# Mutating a helical minibinder against SPRY domain-containing protein 7

The binder covers a patch of strands and flanking loops on SPRY domain-containing protein 7 from Protostomia. The strands offer valine, cysteine and isoleucine side chains beside arginine and glutamine, while the loops supply charged groups and exposed backbone.

Target sequence: MSIYTCCFRYLCGSSPRQNVPIHTLPNIVLDTSSMGHEVVIVKNGLRICGTGAALGNTPILQNKAYFEVKLQQSGVWGVGIASPEAELDRVPLGSDAHSWVLCSDCVLRHNSEEPHRLVAPPQEGDVLGVSFDHVELNFYINGKNTNTPLTGFKGTLYPVLYVDEGAILDVVFRDFSYPPPVGFDAIMIEKSILGHD

Starting binder, 82 residues: MTEEEAREIFEEIREILEEIERIAKEMGDERALKRANNNWKYYDFGKRHSDEYTNEELEMVLKNFRRDARRFRREVREKRRQ

Structure prediction before any mutation:
């Protein structure tokens, strides 16, 4: 059968003796309730390992959103957005209408189409930027636009990361390494978008 | 300090990986060997970056390795029974 590297109970705090944090703002992290069976989430919800995909815990509802992903260890991986219907045990994503991803083989994928290809593969240590305005999904390597947009969005969409073959990705939802494109901001919860900061 | 406790956890994970790799080689189980290789990559990364993990995270990772090792041993025994 198989050997699993599965460890996600830490991040959920499901122990009978759990302490509730006093801090009032919810953390925007990877969602341990929306991840593949072979996925491991560590580093307080911000690092994905194993085999499979995980969604962010916060849908992208604002007009112009940005997040980053650091390539900590190479392997098979992908970065983008997906709807809740995405098959999170599948690697790679991008074969159906439920995910839009930049993949480690340099191919941009959605619905089994491959509209673009990167000139060169991202390297370990690179910071991938992702910007989404509901019209285009754009990607950046170390602050530089790759000019490889994805389009054709449908439904409620979340950040998605997938890994295989020893890859390690760290998602960054706040305190970015590179300035977001003009007009784009970090992903916000619905209350923050409407209200009082 | 958590450094000594972390070292002990990584030592046990290493022993588990060596056992699984040995058995998988003996049986010609290429899928188990591929998974063992991926786990060696995580082991090496985790050792280099152990300060980025809490003790609770490391203990849970070890528990998962132990559980997976027990499952693999059962599957091997079942295959050998015919």
């Amino acid at each position: 059968m198989s050997i699993y590297t599965c460890c996600f109970r830490y991040l959920c705090g499901s122990s009978p003796r759990q302490n509730v944090p006093i801090h009032t703002l919810p953390n925007i992290v990877l969602d341990t309730s929306s991840m593949g069976h072979e996925v491991v989430i560590v580093k307080n919800g911000l690092r994905i390992c194993g085999t499979g995909a995980a969604l962010g815990n916060t849908p992208i509802l604002q007009n112009k959103a940005y997040f980053e992903v650091k390539l900590q260890q190479s392997g098979v991986w992908g970065v983008g957005i997906a709807s809740p219907e995405a098959e999170l045990d599948r690697v790679p994503l991008g074969s159906d209408a439920h995910s839009w991803v930049l993949c480690s083989d340099c191919v941009l994928r959605h619905n089994s189409e491959e509209p673009h290809r990167l000139v060169a593969p991202p390297q370990e240590g690179d910071v991938l930027g992702v910007s989404f305005d509901h019209v285009e999904l754009n990607f950046y390597i170390n602050g530089k636009n790759t000019n490889t947009p994805l389009t054709g969005f449908k439904g409620t969409l979340y950040p998605v990361l997938y890994v295989d073959e020893g890859a390690i990705l760290d998602v960054v939802f706040r305190d970015f390494s590179y300035p977001p494109p003009v007009g784009f901001d970090a992903i916000m919860i619905e209350k923050s978008i409407l209200g009082h900061d | 300090m958590t450094e000594e406790e972390a070292r002990e956890i990584f030592e046990e994970i290493r022993e588990i990986l060596e056992e699984i790799e040995r058995i998988a080689k003996e049986m010609g189980d290429e899928r188990a060997l591929k998974r063992a290789n991926n786990n060696w990559k995580y082991y090496d990364f985790g050792k280099r970056h152990s300060d980025e993990y809490t003790n609770e995270e490391l203990e849970m990772v070890l528990k998962n390795f132990r559980r997976d090792a027990r499952r693999f041993r059962r599957e091997v025994r079942e295959k050998r029974r015919q």

On the binder's second helix, Tyr42 and Phe45 rest against target Ile168 and its neighbours, while Lys34, Asn38 and Lys41 meet the target loop around Glu165. Further along, binder Glu52, Tyr53 and Glu57 face the stretch from target Val42 to Arg47.

All structures and changes in binding described here are computed, and none has been checked by experiment. Each candidate is a mutation of the baseline, the best binder so far.

## Candidate 1: Y53R

Y53R comes out far behind in the prediction. Binder Tyr53, in the loop after the second helix, lies against target Val42 and hydrogen-bonds to target Arg47. With arginine there, the model finds no reliable binding arrangement. Trading the ring for a positive charge beside Arg47 is a plausible cause.

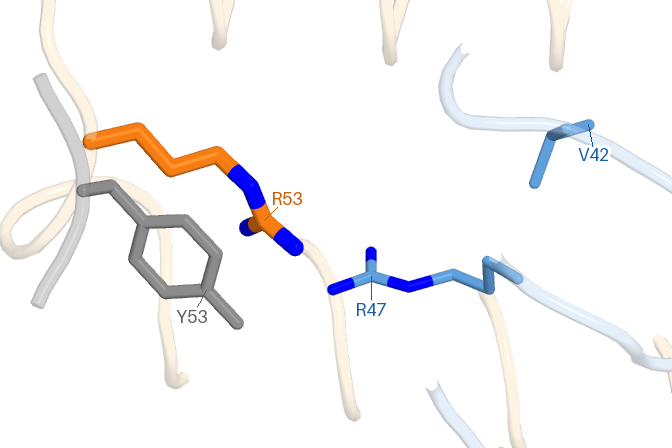
Y53R near target Val42 and Arg47, with the old side chain gray, the new one orange and target residues blue. These views use one predicted model apiece and draw its polar contacts as dashes; the text counts only contacts that most of the models share.

## Candidate 2: E52W

The prediction puts E52W far behind the baseline. Glu52, on the binder's second helix, forms a salt bridge with target Arg47. Tryptophan is bulky and neutral, so it cannot keep that pairing, which may be why the binder no longer docks convincingly.

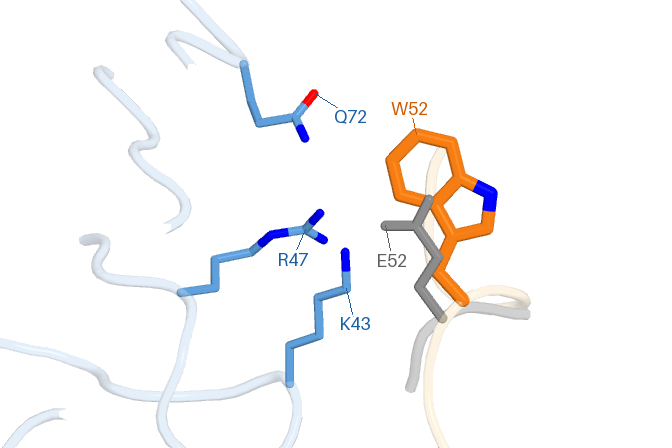
E52W laid onto the baseline pose, with target Lys43, Arg47 and Gln72.

## Candidate 3: K41E

K41E falls far behind in the prediction. Binder Lys41 hydrogen-bonds through its backbone to target Gln73, bonds to the backbone of target Glu165 and touches target Gly166. The mutant cannot be placed with confidence, perhaps because its new negative charge repels Glu165.

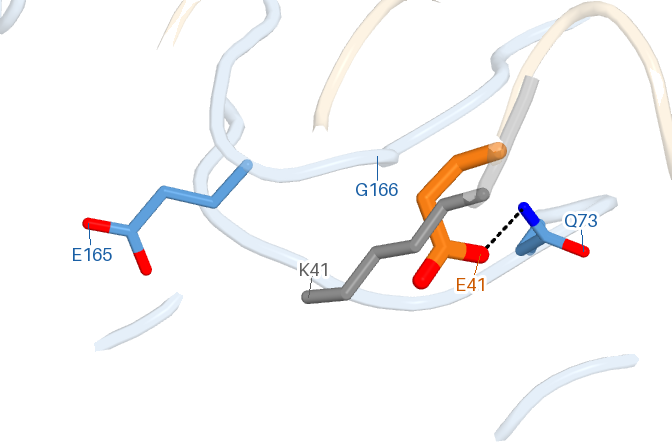
K41E with target Gln73, Glu165 and Gly166.

## Candidate 4: E75V

E75V, on the third helix, finishes about level with the baseline in the prediction. The glutamate only grazes target Met1, whereas valine rests against target Ile3. The binder shifts, gaining contacts with target Phe8, Leu11 and Asp164 while its Tyr42 and Tyr53 each give up some contact. These changes may cancel, and the mutation is not kept.

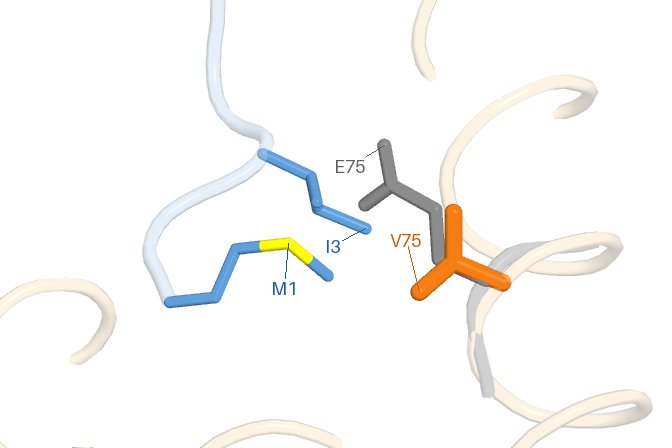
E75V with target Met1 and Ile3, the old binder laid onto the new pose.

## Candidate 5: K41G

With K41G, the design comes out far behind in the prediction, and no dependable complex emerges. Glycine removes the side chain lying by target Glu165 and Gly166, and it also tends to loosen helices. Either effect could matter in this sequence.

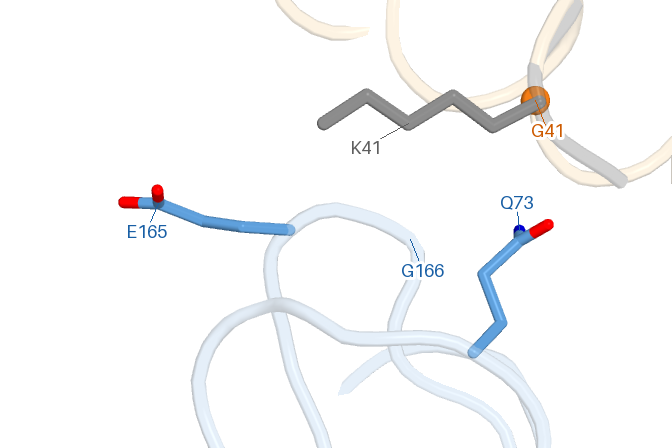
K41G laid onto the baseline pose, with target Gln73, Glu165 and Gly166.

## Candidate 6: E52Y

E52Y lands behind by a wide margin in the prediction. The salt bridge to target Arg47 gives way to packing against target Ser15, and in the shifted complex binder Lys34 loses its salt bridge to target Glu165. As with tryptophan, a neutral ring seems a poor substitute for the acid.

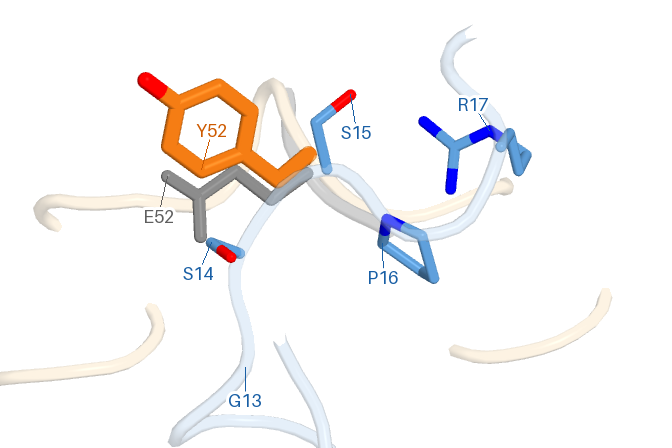
E52Y with target Gly13 through Arg17, the old binder laid onto the new pose.

## Candidate 7: R67V

R67V comes out ahead in the prediction and becomes the baseline. Neither arginine nor valine makes a lasting target contact from this third-helix position. The binder shifts so that its Tyr53 packs against target Arg47, which suggests an indirect benefit that the mutated residue's own contacts cannot explain.

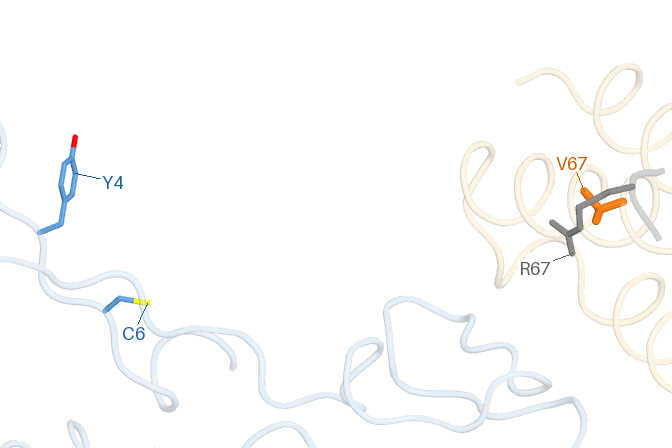
R67V with target Tyr4 and Cys6.

## Candidate 8: N64S

Adding N64S leaves the design far behind the new baseline in the prediction. On the third helix, asparagine brushes target Val40, and the shorter serine brushes target Cys6. Such light contacts explain little. The accompanying shift may matter more: binder Arg48 gains a hydrogen bond to target Gln73, but binder Tyr53 stops packing against target Arg47.

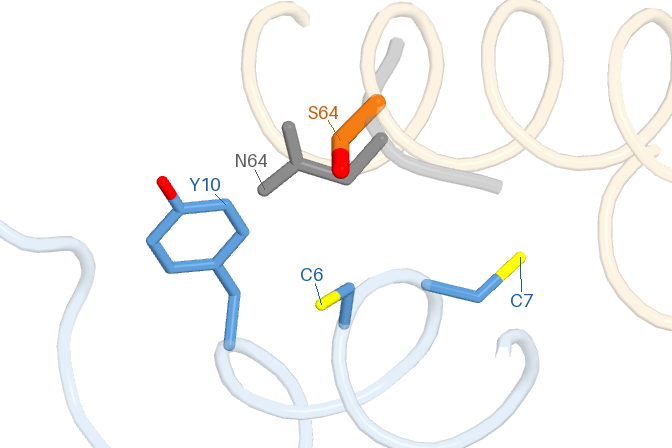
N64S with target Cys6, Cys7 and Tyr10, the old binder laid onto the new pose.

## Candidate 9: F45Y

The prediction places F45Y behind the baseline. Binder Phe45 nestles among target Arg47, Gln72, Gln73 and Ile168. Tyrosine keeps the Gln73 and Ile168 contacts, hydrogen-bonds to Arg47 and meets target Cys12, but it leaves Gln72 and the binder sits differently. The added hydroxyl appears hard to fit into the original arrangement.

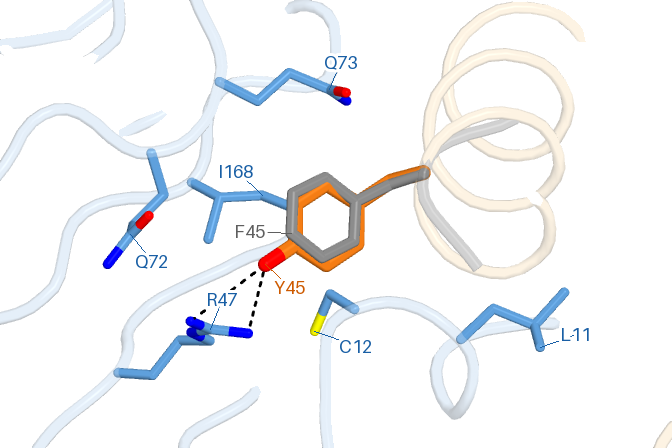
F45Y with target Cys12, Arg47, Gln72, Gln73 and Ile168, the old binder laid onto the new pose.

## Candidate 10: T54L

T54L ends up far behind in the prediction. This binder loop threonine only skims target Asn44, and leucine finds no consistent partner. Although polar contacts form elsewhere, binder Glu52 loses its salt bridge to target Arg47, and binder Tyr42 loses contacts with target Gly50 and Ala167. Threonine often caps the start of a helix, so its role here may be structural.

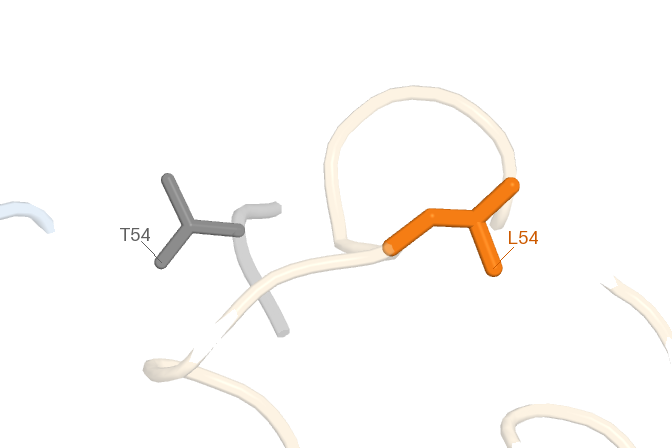
T54L, the old binder laid onto the new pose, with no target residue near enough to draw.

## Candidate 11: K41G

K41G, now made alongside R67V, comes out far ahead in the prediction and joins the baseline. Glycine gives up the lysine's contacts with target Glu165 and Gly166 and only grazes target Gln73. The binder resettles around Glu165: its Arg31 forms a salt bridge in place of Lys34, its Arg35 adds packing and its Asn38 adds a hydrogen bond. Meanwhile, binder Tyr42 lets go of target Gly50.

Removing the long side chain may make room for this arrangement. The same mutation fell far behind when the binder carried Arg67, so its effect depends on position 67, although the contacts do not reveal how.

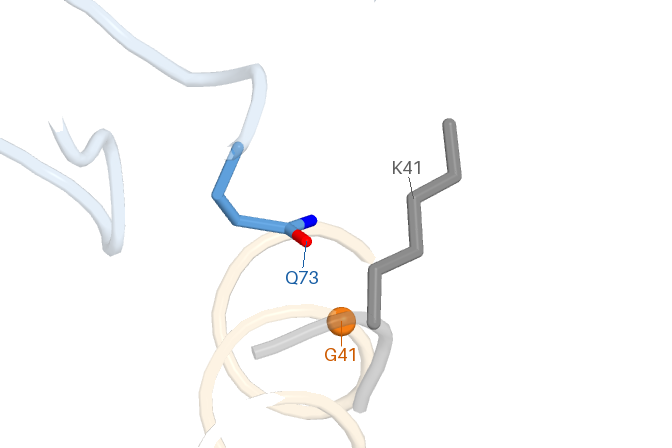
K41G with target Gln73, the old binder laid onto the new pose.

## Candidate 12: Y42I

Y42I drops far behind this baseline in the prediction. Binder Tyr42 spans target Cys49, Gly166 and Ile168, whereas isoleucine scarcely reaches target Gly50 and Ile168. The shorter, branched side chain probably cannot cover the patch, and the shifted binder also loses its newly gained contacts with target Glu165.

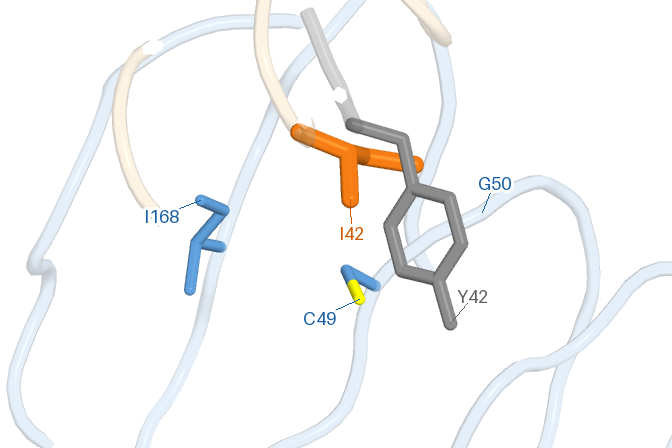
Y42I with target Cys49, Gly50 and Ile168, the old binder laid onto the new pose.

## Candidate 13: F45D

In the prediction, F45D finishes far behind. The ring that lay against target Arg47, Gln72, Gln73 and Ile168 is gone, and the binder's placement becomes uncertain. Despite the nearby arginine, this site seems to prefer a broad nonpolar surface to a small acid.

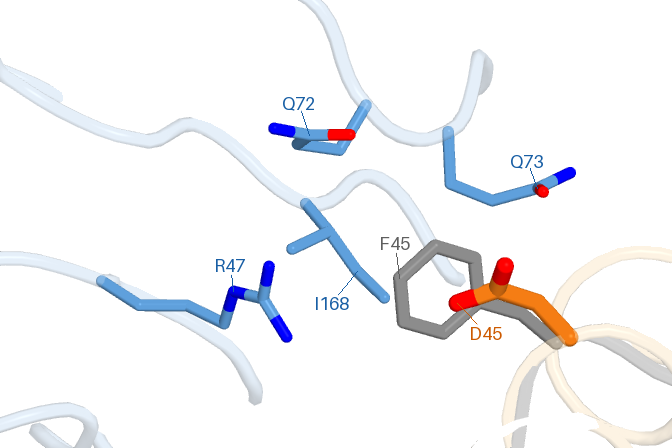
F45D laid onto the baseline pose, with target Arg47, Gln72, Gln73 and Ile168.

## Candidate 14: E57D

E57D comes out behind by a large margin in the prediction. Glu57, on the binder's third helix, touches target Val42 and hydrogen-bonds to the backbone of target Lys43. Aspartate keeps both contacts and adds others with Lys43 and target Asn44. Elsewhere, however, binder Glu52 loses a salt bridge to Lys43, and target Glu165 loses packing from binder Arg35 and a hydrogen bond from binder Asn38. The shorter acid may fit locally at the expense of the wider interface.

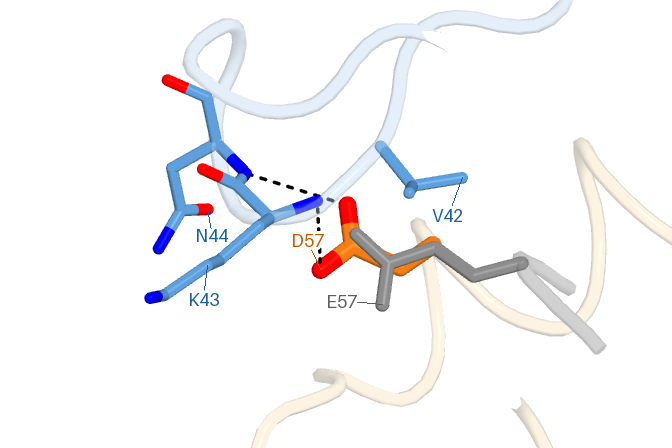
E57D with target Val42, Lys43 and Asn44.

## Candidate 15: Y42F

The prediction leaves Y42F far behind. Without the hydroxyl, the ring keeps target Cys49 but loses target Gly166 and Ile168. The binder shifts, trading contacts at target Glu165 for ones at target Asp164 and Thr51. The hydroxyl may help seat the ring, although the baseline shows no steady hydrogen bond from it to the target.

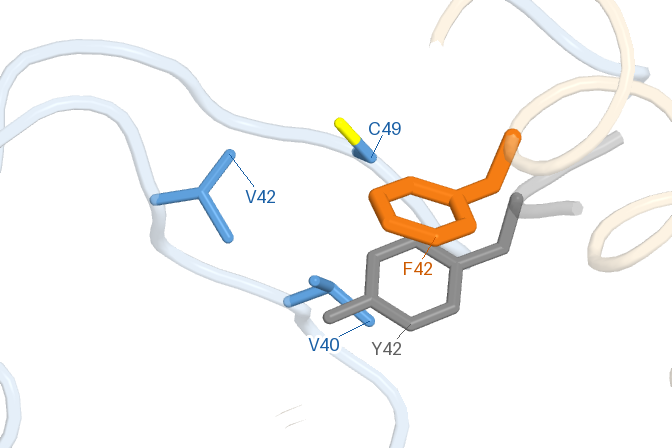
Y42F with target Val40, Val42 and Cys49, the old binder laid onto the new pose.

## Candidate 16: N38K

N38K falls behind in the prediction. Lysine still packs against target Glu165 and replaces the asparagine's hydrogen bond with a salt bridge, but binder Arg31 loses its own bridge to that residue. The positive side chains probably compete for the same carboxylate.

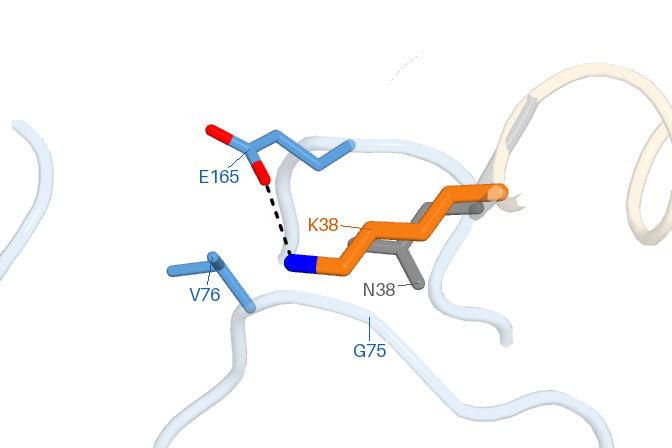
N38K with target Gly75, Val76 and Glu165.

## The resulting design and what the target favors

The best design carries R67V and K41G, and it comes out far ahead of the starting binder in the prediction.

Final sequence: MTEEEAREIFEEIREILEEIERIAKEMGDERALKRANNNWGYYDFGKRHSDEYTNEELEMVLKNFRVDARRFRREVREKRRQ

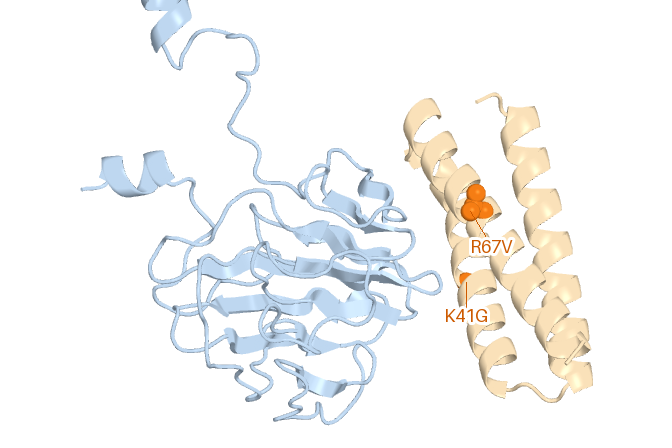
The final complex, with the target pale blue, the binder pale orange and the K41G and R67V sites as orange spheres.

The predictions favor an aromatic centre on the binder: Tyr42 over target Cys49, Gly166 and Ile168, and Phe45 among target Arg47, Gln72, Gln73 and Ile168. On one flank, they favor tyrosine at binder position 53 against target Val42, Lys43 and Arg47, glutamate at 52 to pair with those basic residues, and glutamate at 57 to meet the Lys43 backbone.

On the acidic flank, target Glu165 is best served by binder Arg31, Arg35 and a neutral Asn38. In the final model, target Glu38 also pairs with binder Arg71 and offers its backbone to binder Asn64. Glycine at binder position 41 is favored only together with Val67.

The predictions argue against aromatic rings at binder position 52, added positive charge at 38 or 53, and acids at 41 or 45. They also discourage treating a mutation as harmless because it is conservative, like Y42F, F45Y and E57D, or lies at the edge of the interface, like T54L and N64S.